Side-chain replacements in a minibinder against GreA

The surface that this minibinder covers on GreA, a transcription elongation factor from Lactobacillaceae, has two chemical characters. One part is a cluster of acidic side chains on a loop and the adjoining strand. Beside it lies a largely nonpolar patch of prolines, isoleucines, aromatic rings and a methionine.

The target sequence is: MAEEKTFPMTLEGKEKLEKELEELKTTKRAEIIERIKIARSFGDLSENSEYEAAKNEQSILEGRIKEVTNMLNHAEIIDNGAIAEDEVAIGKTVTFQEEDDEPETYQIVGAAESDPFNGKISNESPIAKGLVGHKVGETVTVETPGGDMQVKIISVE

The binder, 94 residues in four helices, starts as: MLEEIYRLFEKFEKIIAEFRGKKFATVFRAMLKDFVRLDKLANKYAERARREGKENDPETKRVMSRYRKIRKFFLLLAGEPELMEEYAAEYKAQ

Modelled complex:
């Protein structure tokens, strides 16, 4: 049976995904179709590797389109208006510190927007799960197979 | 033990610096066995340091700080619940 699947996001997050989906479906898809067409028109021997690369990129593109479409069809919009200014929630930027290490800052986003290399972490990740709902000054425990870790919430914006 | 910890640190720090644009679950899975090894080594190192009264030695602090930084990033890659289940299973298997 189908499982209930929702993707929490802010309204701003949904709008960004809608913009991405539009670009994927119009601009990116058309570009890859044209690349495939050109690769085939030059003759198979000279363009086999480019054709195969373009087909692989097409597969990746269509997978992303399906992923974003599913997330948008099952979006759950989070309204941060009722959330305390110092409370961690989806859409907020949190700074946290473990021990006396340098503090780290990330924006908490829905899974579809996650990009840890660019400072955006999924609300489904174990650290974000531990932080959501807590306030500046609190120390939260994150359980891992290798042991518990304690992180202190330094700031929320 | 310590030489292997430092080797794993370098491996993960290169990955963190270089893996823009890759699917995060794929990176997580590719590095899982090595991270669990690091995780276990760091825990053994910390336990030995505690028993020997060296918890506050500068090298101990540096090692544990680097481990914690790598662990935090690794956990941030785990954007789906099943990735943490895989971590737990690998930890138990090793």
């Amino acid at each position: 049976m189908a499982e209930e699947k929702t993707f929490p996001m802010t309204l701003e997050g949904k709008e960004k995904l809608e913009k991405e989906l539009e670009e994927l479906k119009t601009t990116k898809r058309a570009e890859i179709i044209e690349r495939i067409k050109i690769a085939r028109s030059f003759g198979d021997l000279s363009e086999n590797s480019e054709y195969e690369a373009a087909k692989n990129e097409q597969s990746i593109l269509e997978g992303r389109i399906k992923e974003v479409t599913n997330m948008l069809n099952h979006a759950e919009i989070i309204d941060n208006g009722a959330i305390a200014e110092d409370e961690v929630a989806i859409g907020k930027t949190v700074t946290f510190q473990e021990e006396d290490d340098e503090p780290e800052t990330y924006q908490i986003v829905g899974a579809a927007e996650s990009d840890p290399f660019n400072g955006k972490i999924s609300n489904e990740s174990p650290i974000a799960k531990g932080l959501v709902g807590h306030k500046v000054g609190e120390t939260v425990t994150v359980e891992t197979p290798g042991g518990d870790m304690q992180v202190k919430i330094i700031s929320v914006e | 033990m310590l030489e292997e910890i430092y080797r794993l640190f370098e491996k993960f720090e290169k990955i963190i610096a270089e893996f823009r644009g890759k699917k995060f679950a794929t990176v997580f899975r590719a590095m899982l066995k090595d991270f669990v090894r690091l995780d276990k080594l760091a825990n053994k190192y910390a336990e030995r340091a505690r028993r020997e009264g060296k918890e506050n030695d500068p090298e101990t602090k540096r090692v544990m700080s680097r481990y914690r930084k790598i662990r935090k990033f690794f956990l941030l890659l785990a954007g789906e619940p099943e990735l943490m289940e895989e971590y737990a299973a690998e930890y138990k298997a090793q």

All structures here are computed, and changes in binding are judged from those predictions, without laboratory measurement.

In the starting design, the binder's third helix spans both regions. Its R68, R71 and K72 face the target's E98, D101 and E104, while its L75 and L76 lie against the patch around target I127. Each variant below makes one replacement in the binder and is compared with the best design so far.

Replacing R with W at position 71, in the third helix, is predicted to diminish binding greatly. The arginine forms a salt bridge with target E98 and rests on M149, whereas the tryptophan lies against target T144 and G146. The binder shifts, gaining some contacts but losing hydrogen bonds from its N43 and S65. A bulky, uncharged ring probably cannot stand in for a flexible cation here, and the starting design is retained.

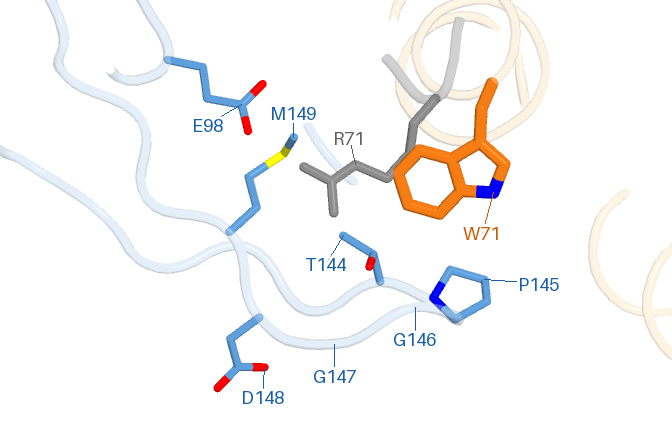
R to W at position 71 near target E98, T144, G146 and M149, with the old side chain gray, the new one orange and target residues blue. Here and below, any dashes link polar atoms that lie close in one sampled model; the description keeps to bonds found in a majority of the models.

With D to E at position 39, in the second helix, the ranking is essentially unchanged. The longer side chain turns a glancing contact with target G146 into a closer one, but glycine offers little surface to bury, which may be why nothing is gained. D39 stays.

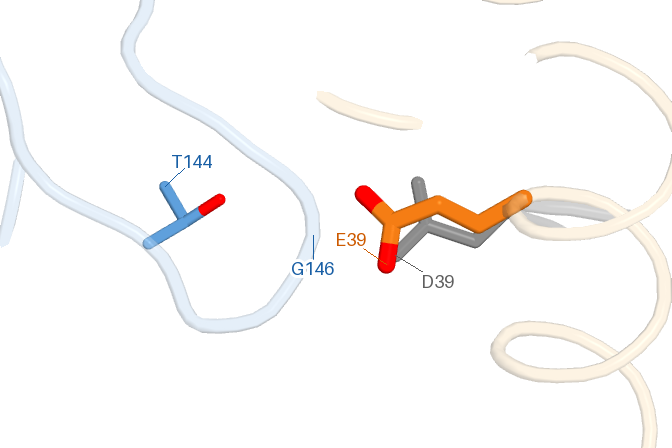
D to E at position 39, beside target T144 and G146.

L to K at position 76, in the third helix, is predicted to be harmless. The leucine contacts target Y106, I121 and I127. The lysine gives up I127 but adds a salt bridge to target E104 and a hydrogen bond to Y106. Polar gains plausibly offset the lost packing, and the replacement is not kept.

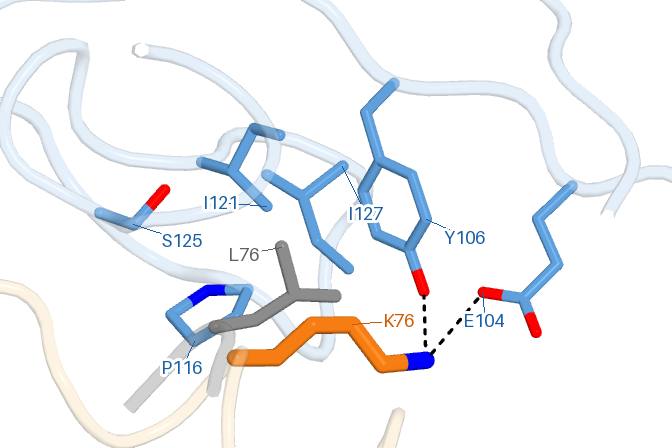
L to K at position 76, among target E104, Y106, I121 and I127.

The variant with K to R at position 69, on the same helix, ranks level with the starting design. The lysine only grazes target E104, and the arginine finds no steady partner, so K69 remains.

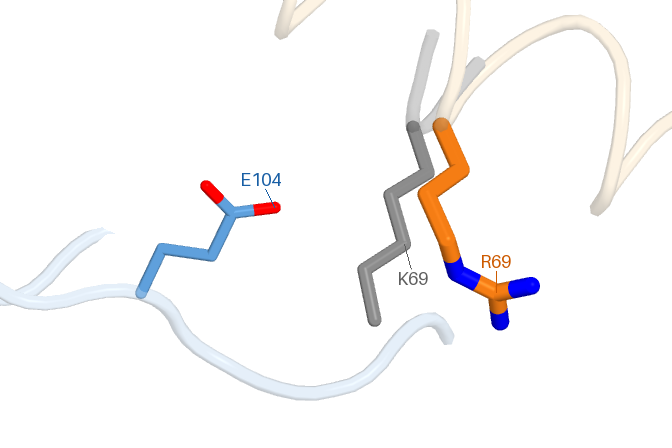
K to R at position 69, with target E104.

A to K at position 78, in the loop after the third helix, is predicted to be harmful. The alanine sits against target P126, while the lysine merely brushes target A111, S122 and S125, and binder L75 loses touch with target M149. A charge without an acidic partner may be a poor match for this spot. The variant is set aside.

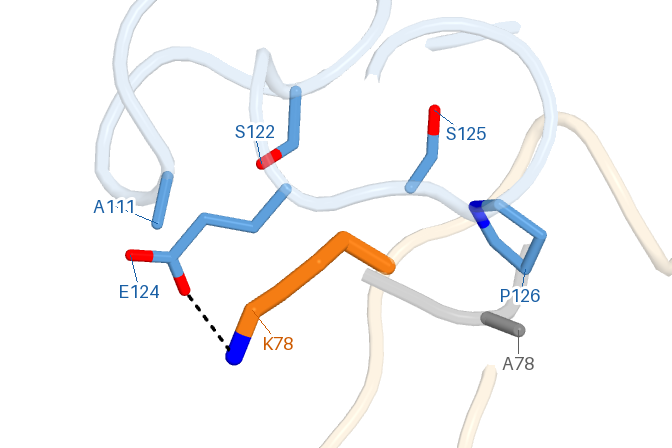
A to K at position 78, near target A111, S122, S125 and P126.

A to I at position 78 leaves predicted binding about where it was and is not adopted. The isoleucine preserves the contact with target P126, while neighboring contacts are both gained and lost. Binder L75 again parts from target M149, so that loss alone is unlikely to explain the lysine's result.

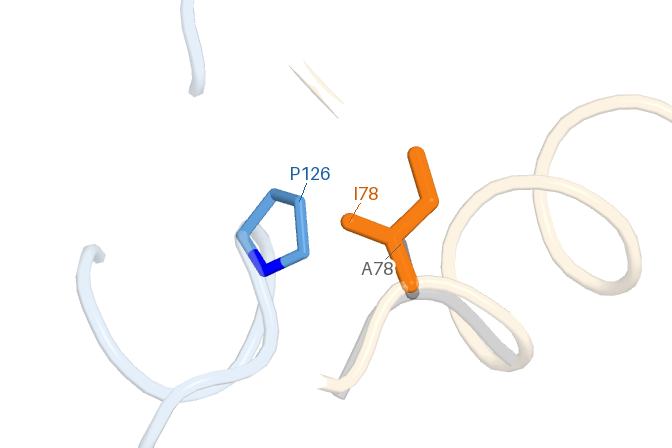
A to I at position 78, beside target P126.

Replacing F with G at position 19, in the first helix, is predicted to boost binding. The phenylalanine leans on target F117, which the glycine hardly reaches. The contacts do not explain why removing the ring should help. This variant becomes the best design so far, and G19 is carried forward.

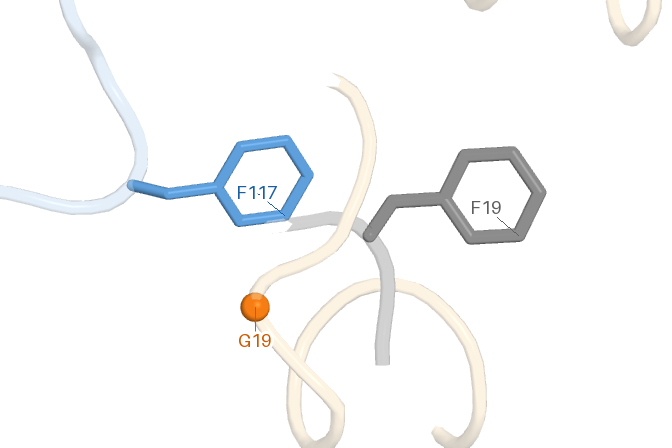
F to G at position 19 near target F117, with the old binder laid onto the new pose.

On that background, A to L at position 88, in the fourth helix, makes no appreciable difference to the ranking. Both side chains touch target P145, and the larger one reaches nothing new. A88 is retained.

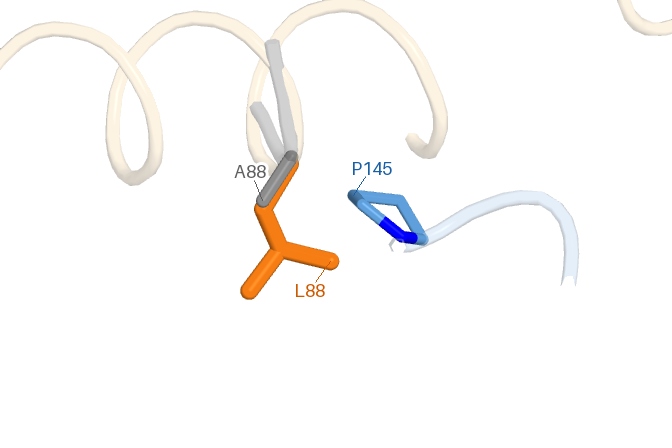
A to L at position 88, beside target P145.

A to L at position 78 is predicted to be harmless, with no gain to carry forward. The leucine meets target P126 as the alanine does, although binder L75 loses its own contact with that proline. This loop position seems to accept larger nonpolar side chains without rewarding them.

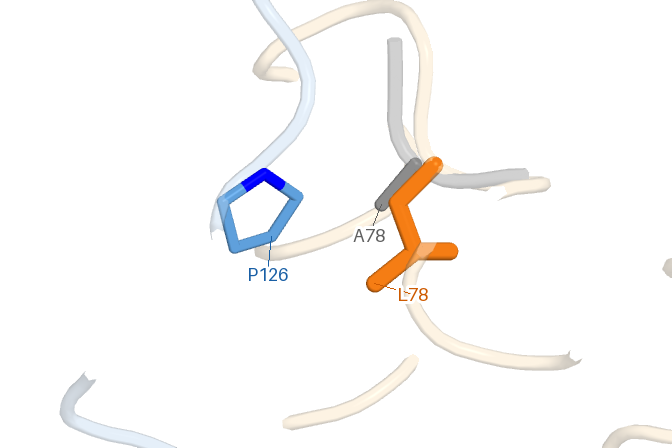
A to L at position 78, with target P126.

The ranking also holds steady for L to V at position 77, at the end of the third helix. Either residue rests against target P116, suggesting that a smaller nonpolar group is enough for this contact. The design keeps L77.

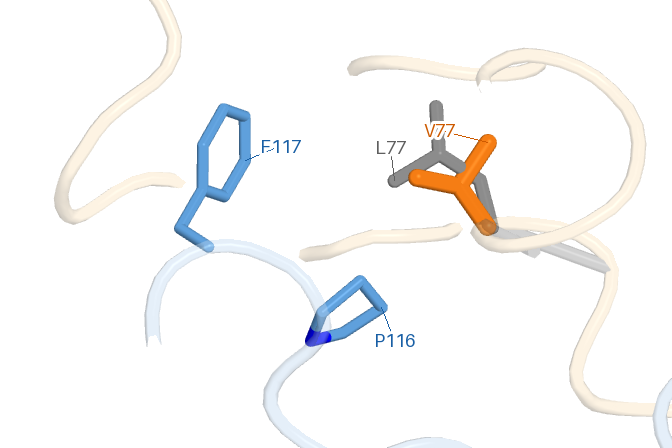
L to V at position 77, near target P116 and F117.

With K to R at position 72, in the third helix, the binder is predicted to bind more tightly. In the best design so far, the lysine forms salt bridges with target E98 and D101. The arginine keeps these and also bridges to target E104, while giving up contact with M149. Its broad guanidinium group can engage several carboxylates at once, which probably suits this acidic cluster. Nearby, binder R68 gains a salt bridge with target D100. R72 is carried forward alongside G19.

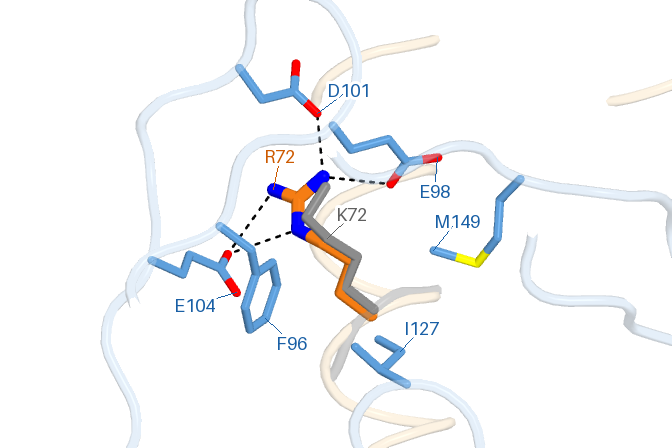
K to R at position 72, among target E98, D101, E104, I127 and M149.

L to I at position 76 ranks about the same as this updated design. The isoleucine maintains the packing against target Y106, I121 and I127 and adds P116, but binder A78 comes away from target P126. The trade appears even, and L76 stays.

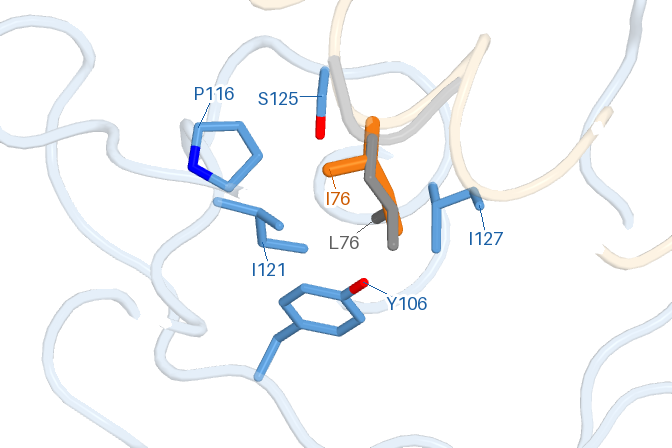
L to I at position 76, among target Y106, P116, I121 and I127.

A to I at position 78, now in the presence of G19 and R72, is again predicted to be harmless. The contact with target P126 persists, and binder M84 picks up target T144 without evident benefit. The alanine remains.

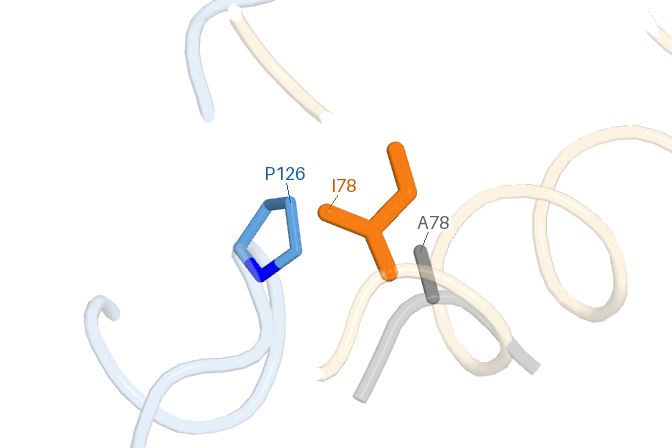
A to I at position 78, next to target P126.

F to P at position 24, early in the second helix, is predicted to be helpful. The phenylalanine spreads along the target loop from S114 to F117, whereas the proline touches only P116. Meanwhile binder V27 reaches target F117 and binder L76 reaches target P116, though binder A78 leaves target P126. Proline is often tolerated near the start of a helix, and its compact ring may let other side chains settle against the loop. P24 joins the best design so far.

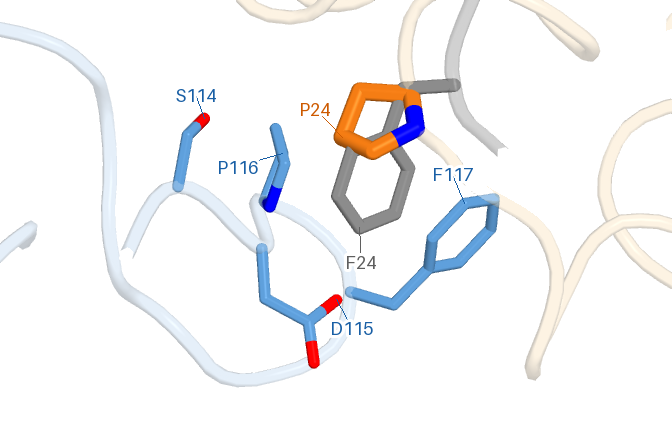
F to P at position 24, along target S114, D115, P116 and F117.

Repeating K to R at position 69 on this design does not move predicted binding appreciably. Both side chains only skim target E104, and K69 is kept. The contrast with position 72 suggests that arginine helps where it is placed to form salt bridges, and that merely being near an acid is not enough.

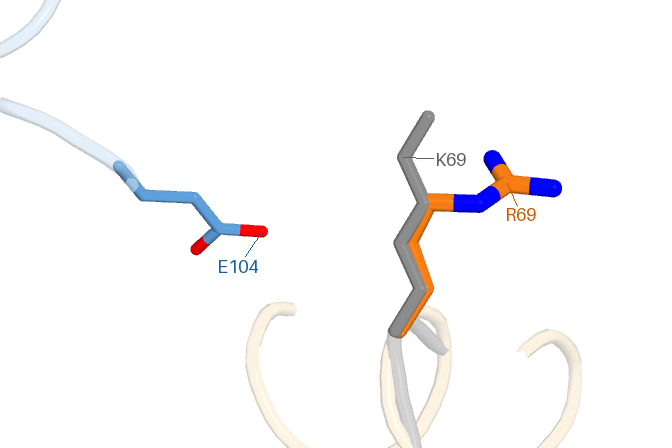
K to R at position 69, near target E104.

Y to F at position 87, in the fourth helix, ranks neither higher nor lower to any real extent. Both rings lie against target P145, so the hydroxyl appears dispensable. Y87 stays.

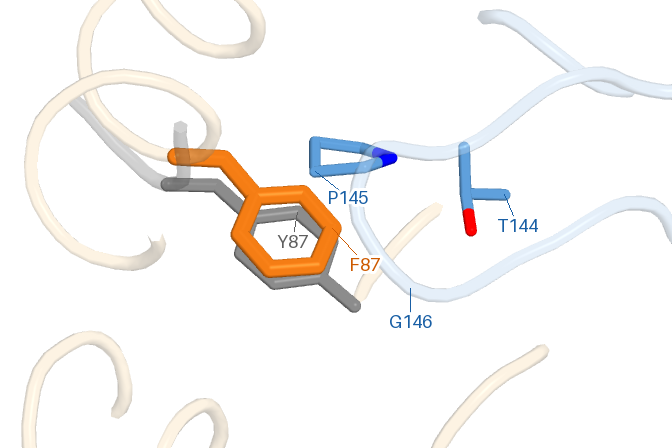
Y to F at position 87, beside target T144, P145 and G146.

The best design overall combines F to G at position 19, F to P at position 24 and K to R at position 72. It ranks far higher than the starting design, and its interface is predicted with confidence.

Its sequence is: MLEEIYRLFEKFEKIIAEGRGKKPATVFRAMLKDFVRLDKLANKYAERARREGKENDPETKRVMSRYRKIRRFFLLLAGEPELMEEYAAEYKAQ

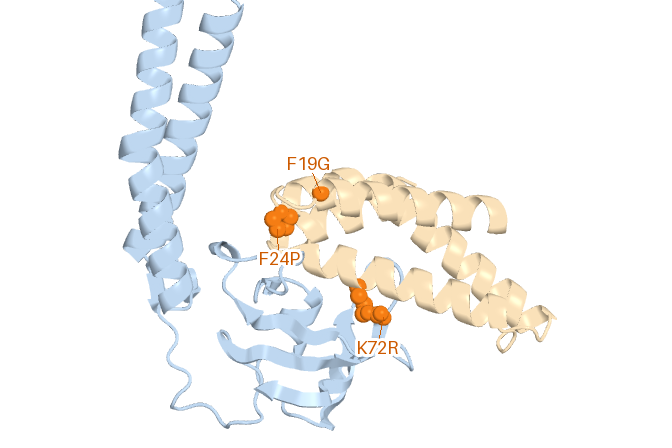
The whole final complex, with the target pale blue, the binder pale orange and the side chains that differ from the start as orange spheres.

Against this surface of GreA, the predictions favor a helix that presents positive charge to the acidic cluster and nonpolar side chains to the patch beside it. Binder R68, R71 and R72 supply the charge for target E98, D100, D101 and E104, with arginine preferred over lysine at position 72. Binder F73, L75, L76 and L77 cover the patch that includes target P116, F117, I121 and I127, although position 76 also tolerates a lysine that reaches target E104. On the flanks, the binder's aromatic rings at positions 87 and 91 rest on target P145, and its R20, N43 and S65 add hydrogen bonds.

Near the target's P116 and F117, the predictions prefer compact residues to phenylalanine, namely glycine at binder position 19 and proline at position 24. They give no reward for extra bulk at positions 39, 69, 78 or 88. What they advise against is trading the arginine at position 71 for a large aromatic ring, or placing a lysine at position 78, where nonpolar side chains fare better.